# Tuning a minibinder against a bacterial cupin domain-containing protein

The target is a bacterial cupin domain-containing protein: MKISRIWADKAGESHYEDIEVELKPSGPLGRMSEPLAVASMILRENEPGYDFDWHVAPRRQYIAMLAGLVEIQVSDGEIRTFGPGEIILVEDTTGKGHKSRSPDGKARKSIFLPLP

The starting minibinder is: SKELREELIRLLLEAFGDPEAKKEYKELYKKFKESPKTIDNKVAQILFQQVFRKYLKRQGYSEDKINELVMELRKIFEKYTFEEVYLYFDKNN

Modelled complex:
Amino acid sequence: MKISRIWADKAGESHYEDIEVELKPSGPLGRMSEPLAVASMILRENEPGYDFDWHVAPRRQYIAMLAGLVEIQVSDGEIRTFGPGEIILVEDTTGKGHKSRSPDGKARKSIFLPLP
Amino acid sequence: SKELREELIRLLLEAFGDPEAKKEYKELYKKFKESPKTIDNKVAQILFQQVFRKYLKRQGYSEDKINELVMELRKIFEKYTFEEVYLYFDKNN
Repeated sequence: MKISRIWADKAGESHYEDIEVELKPSGPLGRMSEPLAVASMILRENEPGYDFDWHVAPRRQYIAMLAGLVEIQVSDGEIRTFGPGEIILVEDTTGKGHKSRSPDGKARKSIFLPLP
Repeated sequence: SKELREELIRLLLEAFGDPEAKKEYKELYKKFKESPKTIDNKVAQILFQQVFRKYLKRQGYSEDKINELVMELRKIFEKYTFEEVYLYFDKNN
């Protein structure tokens, strides 16, 4: 399963990286990863048209999209759009950060999962 | 620089006196006090910066200048909490 990672280099630029999470065959349970550690789970809804200007992640965290779209630009200029079922690992806790918007102007639902 | 820090402080004082930004800062502080597990120090610092960016855009500053000022503000947040910074600027309004 591929997820997008956002990270900051030593110069303070943020970048995307593709991470492959291995899913192992687990018999009747299907295919599963090793357990991924998280500290908590935060359910989040954003109003239609919500945009967020340049900011760093407050902490290392996963974001799992449940509904709507989020467009995220990193400081190197790359832009990706995420929808329901997609997961983002956000690790740019320093530097220029990233900015996000609702490209379709609709509400979003997501799960934030801070790492330990 | 000393000059950038003095400019930042002046502009934050102006932002806390601006009716729209002042309302946004007071709402942020209220939410910070009401929901401290969700809007903690780090989240509140980020939201503080969003209000400031929005204010500076309304004042006509370039994106390069806004980024410069916000990066200086982040240095303040390396030493002081959101609540300390908020209360400092709020008491002058």

All structures and outcomes here are computed predictions, not experimental measurements.

## Around the target's Gly95 and Trp54

Is the design with binder Met71 changed to Leu predicted to be a stronger binder?

Prediction: No, it binds about as well as the starting design. Met71, on helix 4, only grazes the target's Gly95, and leucine does the same. Exchanging two nonpolar side chains at so light a contact apparently matters little, and Met71 stays.

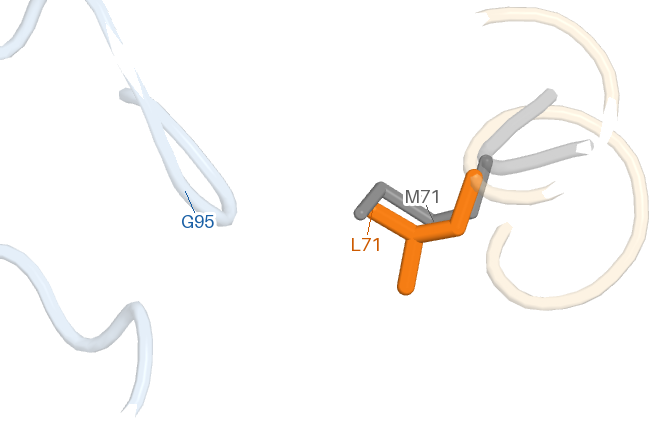
Met71 to Leu beside target Gly95, with the old side chain in gray, the new one in orange and the target in blue. Only one of the repeated predictions is pictured each time, with dashes for its possible hydrogen bonds; the text counts only contacts that most of the models share.

Briefly, what is changing binder Arg74 to Lys expected to do to binding?

Prediction: No effect. From helix 4, either side chain donates a hydrogen bond to the backbone of target Gly95. Both are long and positively charged, which probably makes them interchangeable here. The starting design remains the best so far.

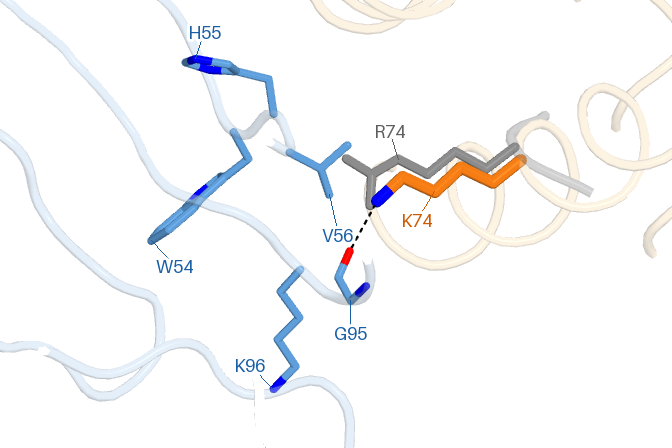
Arg74 to Lys, with target Trp54, His55, Val56, Gly95 and Lys96.

True or false: changing binder Arg53 to Trp is predicted to favor binding.

Prediction: False; it would disfavor binding. Arg53, on helix 3, lies against target Asp53 and Trp54 and hydrogen-bonds to the Trp54 backbone. Tryptophan touches both residues but bonds to Asp53 instead. Binder Glu63 also loses its hydrogen bond to Trp54, while binder Arg74 gains contact with target Val56. The lost bonds, and the loss of a positive charge beside an aspartate, may outweigh those gains. Arg53 stays.

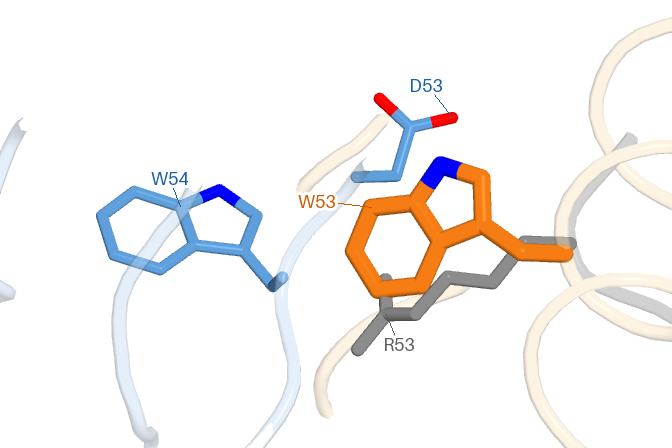
Arg53 to Trp, with target Asp53 and Trp54.

Where does binder Asn67 to Leu belong: predicted stronger binder, weaker binder or no change?

Prediction: Stronger binder. Asn67, on helix 4, hardly reaches target Trp54, whereas leucine rests against target Lys96, whose long hydrocarbon stem can suit a nonpolar neighbor. Binder Arg53 gains a salt bridge with target Asp53, although it and binder Glu63 lose their hydrogen bonds to Trp54. The new packing and charge pairing plausibly more than repay those losses. This becomes the best design so far.

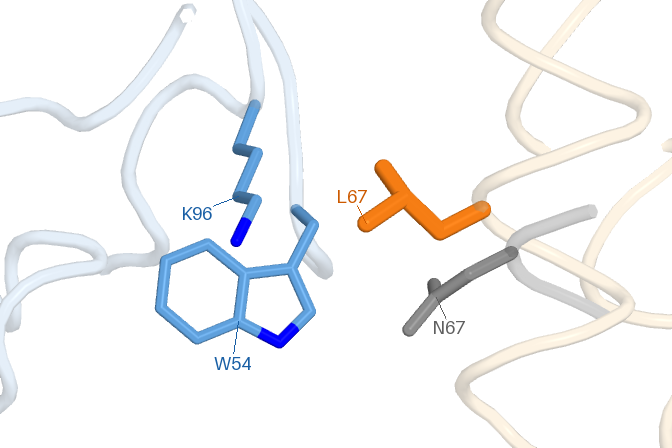
Asn67 to Leu, with target Trp54 and Lys96.

With Leu67 in place, is changing binder Arg74 to Lys likely to strengthen predicted binding?

Prediction: No, it is probably neutral. Lysine again preserves both the positive charge and the hydrogen bond to the backbone of target Gly95. The change is not carried forward.

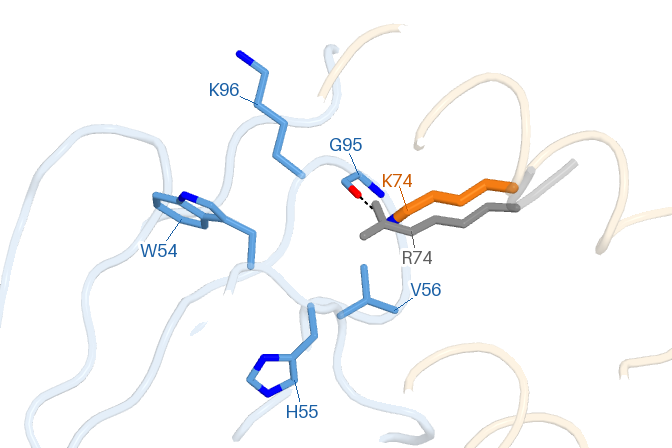
Arg74 to Lys, shown with target Trp54, His55, Val56, Gly95 and Lys96.

## Hydrogen bonds and packing along the target's loops

Is the design with binder Gln50 changed to Tyr worth pursuing for predicted binding?

Prediction: No, it binds far worse. Gln50, on helix 3, sits against target Phe52 and Asp53 and hydrogen-bonds to the backbone of both Asp53 and Trp54. Tyrosine retains the packing and the Asp53 bond but loses the bond to Trp54. A glutamine amide offers a separate donor and acceptor, an arrangement that a bulky ring with one hydroxyl probably cannot reproduce. Gln50 stays.

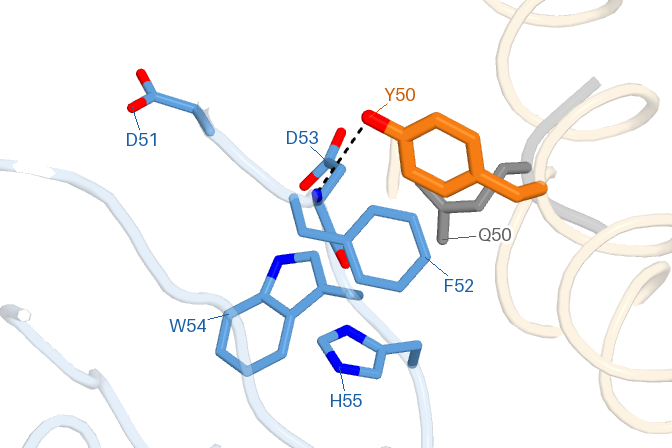
Gln50 to Tyr, with the target stretch from Asp51 to His55.

Is the design with binder Arg74 changed to Gln predicted to be a stronger binder?

Prediction: Yes, stronger. Glutamine hydrogen-bonds to the backbone of target Gly95 just as arginine does, so the contacts do not explain the gain. Since lysine brings no benefit, one possibility is that a shorter, uncharged donor is better suited to a loop that carries the target's positive Lys96. Gln74 joins Leu67 in the best design so far.

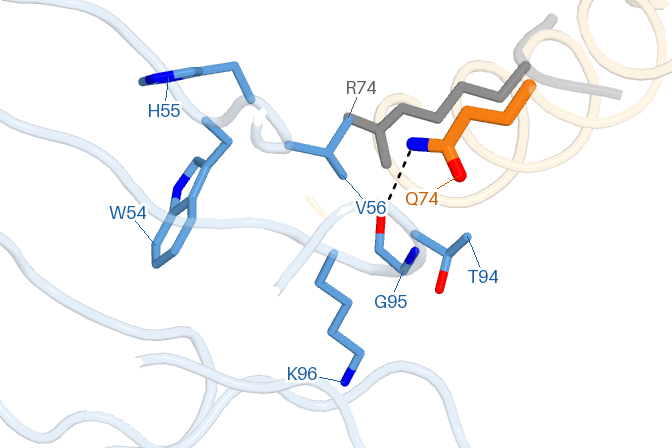
Arg74 to Gln, with target Trp54 through Val56 and Thr94 through Lys96.

Briefly, what is changing binder Leu67 to Ile expected to do to binding?

Prediction: No effect. Isoleucine, equally large and nonpolar, leans on target Lys96 as leucine does. Binder Gln50 loses its packing and backbone hydrogen bond with target Asp53 at no evident cost, suggesting that these are among its less important contacts. Leu67 stays.

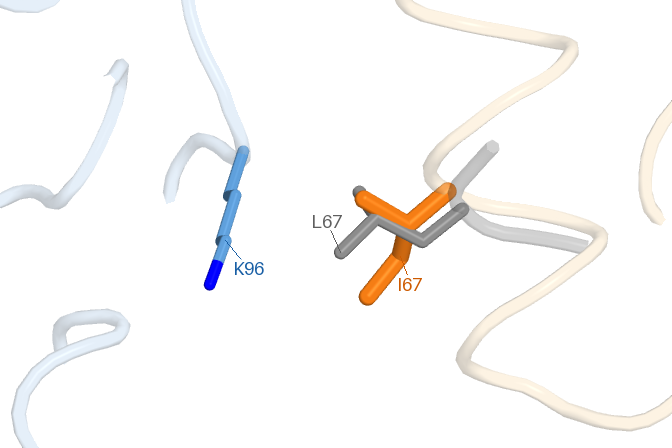
Leu67 to Ile, with target Lys96.

True or false: relative to the best design so far, changing binder Gln50 to Trp is predicted to favor binding.

Prediction: False; it would strongly disfavor binding. Tryptophan keeps only the contact with target Phe52, giving up the backbone bonds to Asp53 and Trp54, and binder Leu47 loses touch with Phe52. Both aromatic replacements thus add bulk and remove the Trp54 bond, which suggests that this site needs a slim polar group. Gln50 is retained.

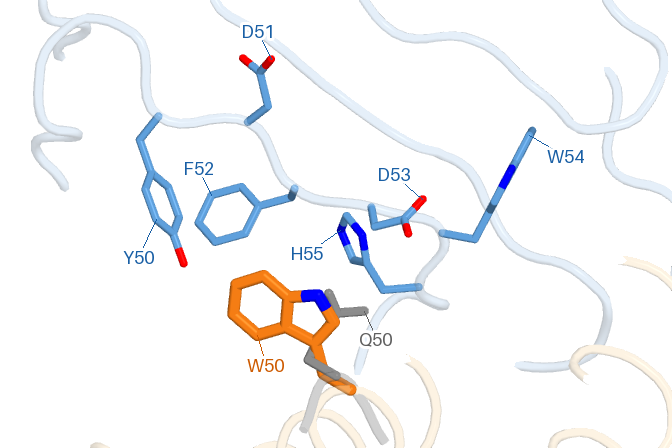
Gln50 to Trp, with the target stretch from Tyr50 to His55.

## Facing the target's Asp53, Trp54 and Lys96

Where does binder Glu63 to Ile belong: predicted stronger binder, weaker binder or no change?

Prediction: Weaker binder. Glu63, on helix 4, sits near the like charge of target Asp53, while isoleucine makes no lasting contact with the target. Removing a repulsion would ordinarily help, so these contacts do not account for the result. Glutamate does hydrogen-bond to target Trp54 in the starting design, an option that isoleucine lacks. Glu63 stays.

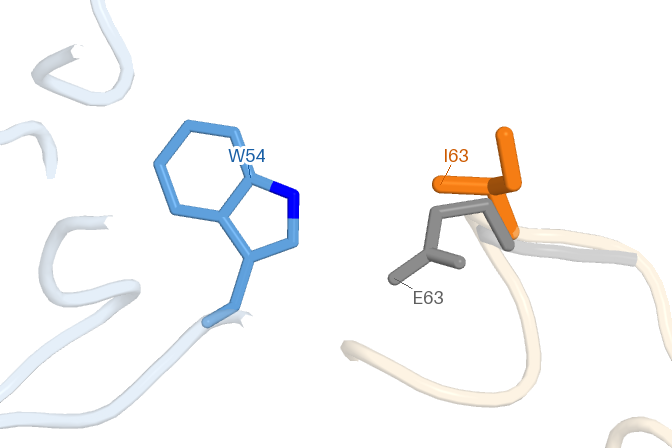
Glu63 to Ile, with target Trp54.

Is changing binder Arg53 to Val likely to strengthen predicted binding?

Prediction: No, it probably weakens it greatly. In the best design so far, Arg53 lies against target Trp54 and once more hydrogen-bonds to its backbone. Valine, short and without a side-chain donor, touches only target Asp53, and binder Leu67 loses contact with target Lys96. Binder Gln49 and Glu63 pick up hydrogen bonds to Trp54, but these apparently cannot replace what is lost. Arg53 stays.

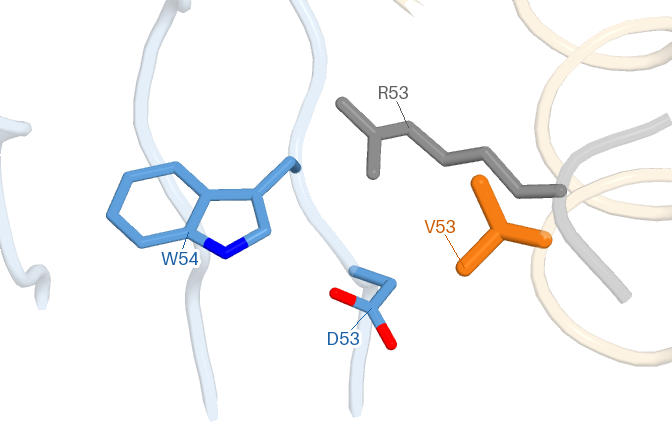
Arg53 to Val, with target Asp53 and Trp54.

Is the design with binder Arg53 changed to Asp worth pursuing for predicted binding?

Prediction: No, it binds far worse. Aspartate gives up the packing and backbone bond at target Trp54 and finds no stable contact in their place. It also brings a negative charge to the region facing target Asp53. Taken with tryptophan and valine, this suggests that the site favors arginine's combination of reach, hydrogen bonding and positive charge. The change is dropped.

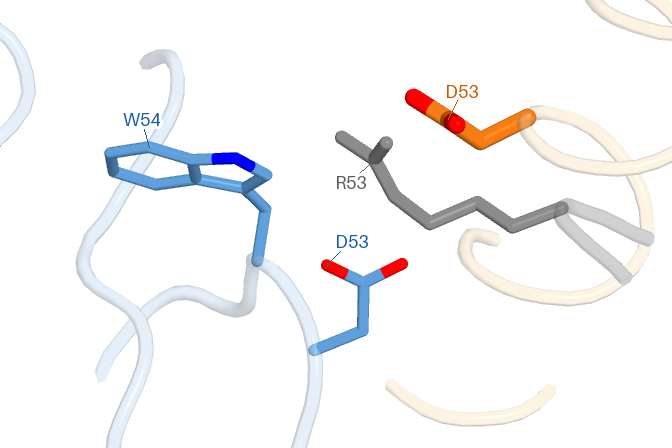
Arg53 to Asp, with target Asp53 and Trp54.

Is the design with binder Leu67 changed to His predicted to be a stronger binder?

Prediction: Yes, stronger. Leucine touches only target Lys96, whereas histidine lies against both Lys96 and Trp54, and binder Glu63 regains its hydrogen bond to Trp54. The flat ring may help by bridging two target loops, which asparagine, leucine and isoleucine do not. Binder Gln50 loses its contacts with target Asp53, which again seems tolerable. The best design so far now carries His67 and Gln74.

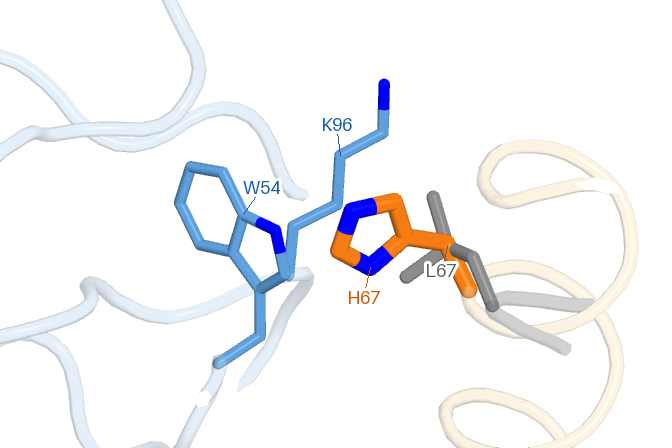
Leu67 to His, with target Trp54 and Lys96.

## The target's Pro58, the flanking contacts and binder helix 1

Briefly, what is changing binder Ile46 to Ser expected to do to binding?

Prediction: It impairs binding. Ile46, on helix 3, nestles against the nonpolar Val56 and Pro58 of the target. Serine trades this for a hydrogen bond to the Val56 backbone. Binder Gln50 and Gln74 gain contacts with target His55 and Thr94, respectively, but the lost hydrophobic packing probably counts for more. Ile46 stays.

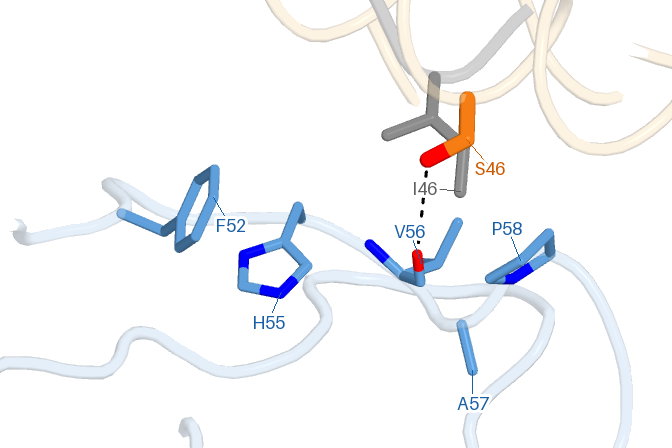
Ile46 to Ser, with target Phe52, His55, Val56, Ala57 and Pro58.

True or false: relative to the best design so far, changing binder Ala15 to Ser is predicted to favor binding.

Prediction: False; binding would be unaffected. This position lies on helix 1, where neither alanine nor serine makes a persistent contact with the target. The added hydroxyl has no partner across the interface, and Ala15 stays.

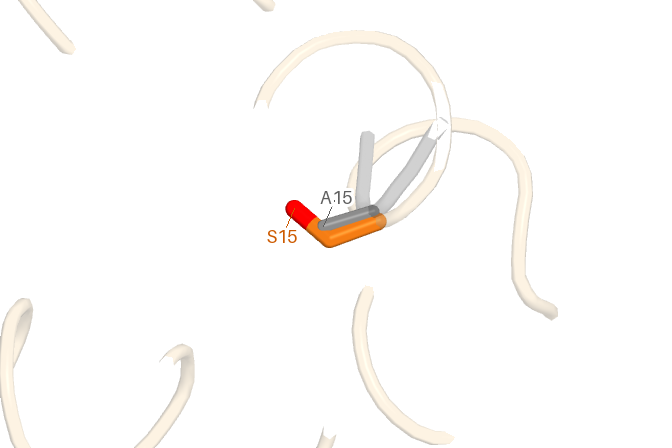
Ala15 to Ser, with no target residue near enough to be shown.

Where does binder Met71 to Thr belong: predicted stronger binder, weaker binder or no change?

Prediction: Weaker binder. Met71 now rests on target Gly95, and the shorter threonine loses that contact. Binder Glu63 also loses its bond to target Trp54, although binder Ile46 gains contact with target His55 and binder Gln50 recovers its contacts with target Asp53. Given that leucine is tolerated in the starting design, this position probably needs enough nonpolar length to reach the glycine. Met71 stays.

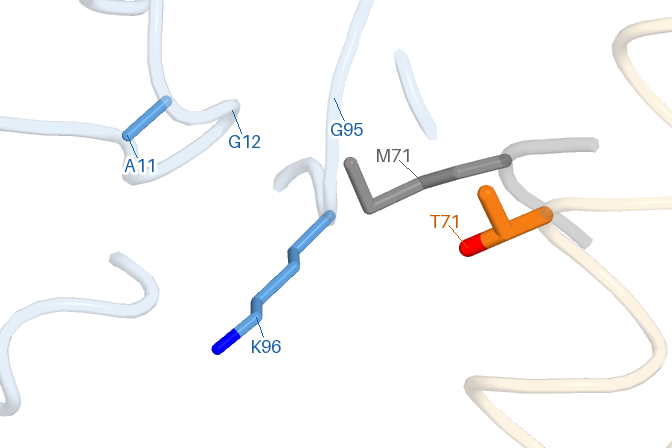
Met71 to Thr, with target Ala11, Gly12, Gly95 and Lys96.

Is changing binder Asp40 to Arg likely to strengthen predicted binding?

Prediction: No, it probably weakens it. Asp40, in a binder loop, forms a salt bridge with target Arg59. Arginine carries the same charge as that partner and settles on no target residue. The broken charge pair is the likely cause, and Asp40 stays.

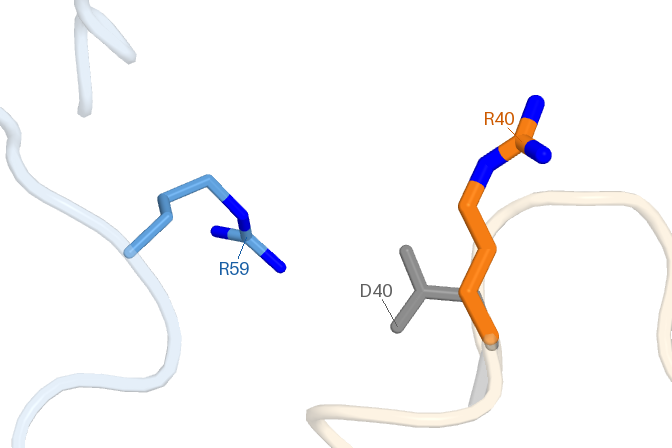
Asp40 to Arg, with target Arg59.

Is the design with binder Ile46 changed to Phe worth pursuing for predicted binding?

Prediction: No, it binds far worse. Phenylalanine keeps the contacts with target Val56 and Pro58 and adds Phe52 and His55, while binder Gln50, Arg53 and Gln74 gain contacts with target His55, Lys96 and Thr94, respectively. However, binder Lys42 and Val43 both come off Pro58, and Gln50 comes off Phe52. The larger ring may disturb how helix 3 sits, making its own contacts at its neighbors' expense. Ile46 stays.

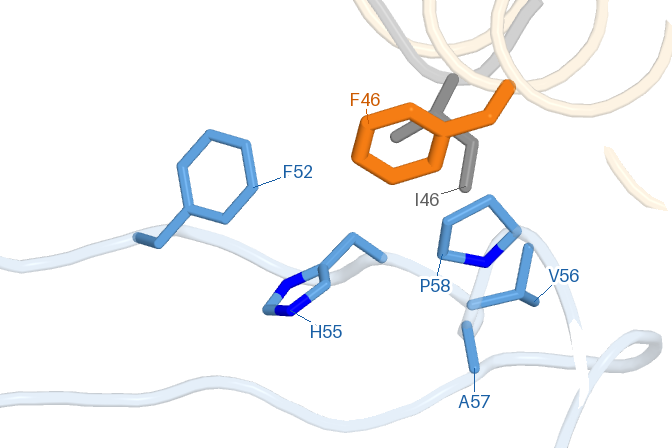
Ile46 to Phe, with target Phe52, His55, Val56, Ala57 and Pro58.

## The whole interface

The best design overall differs from the start by Asn67 to His, reached by way of leucine, and Arg74 to Gln. It is predicted to bind far better than the starting design, and its interface is modelled with confidence.

Its sequence is: SKELREELIRLLLEAFGDPEAKKEYKELYKKFKESPKTIDNKVAQILFQQVFRKYLKRQGYSEDKIHELVMELQKIFEKYTFEEVYLYFDKNN

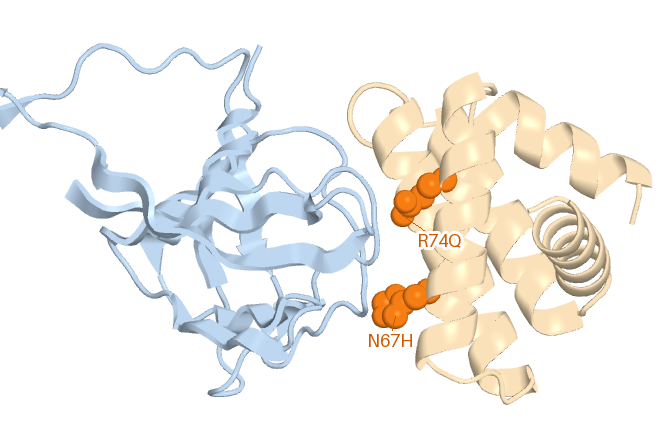
The final complex, with the target in pale blue, the binder in pale orange and the side chains that differ from the start as orange spheres.

The predictions favor a binder that hydrogen-bonds to the backbone of the target's loops and packs closely around them. On helix 3, this means glutamine at position 50 and arginine at 53, both bonded to the backbone of target Trp54. Position 46 favors a medium-sized hydrophobic side chain, isoleucine, against target Val56 and Pro58, with binder Lys42 and Val43 also on Pro58. Opposite charges pair binder Asp40 with target Arg59 and binder Lys57 with target Asp53, although no design varies Lys57.

On helix 4, the predictions favor histidine at 67 to span target Trp54 and Lys96, and glutamate at 63 to bond with Trp54. Target Gly95 is best met by a long nonpolar side chain at 71 and an uncharged donor, glutamine, at 74. The changes to avoid in the binder are large aromatic rings at 46, 50 and 53, short side chains at 46, 53 and 71, isoleucine at 63, and reversed charges at 40 and 53.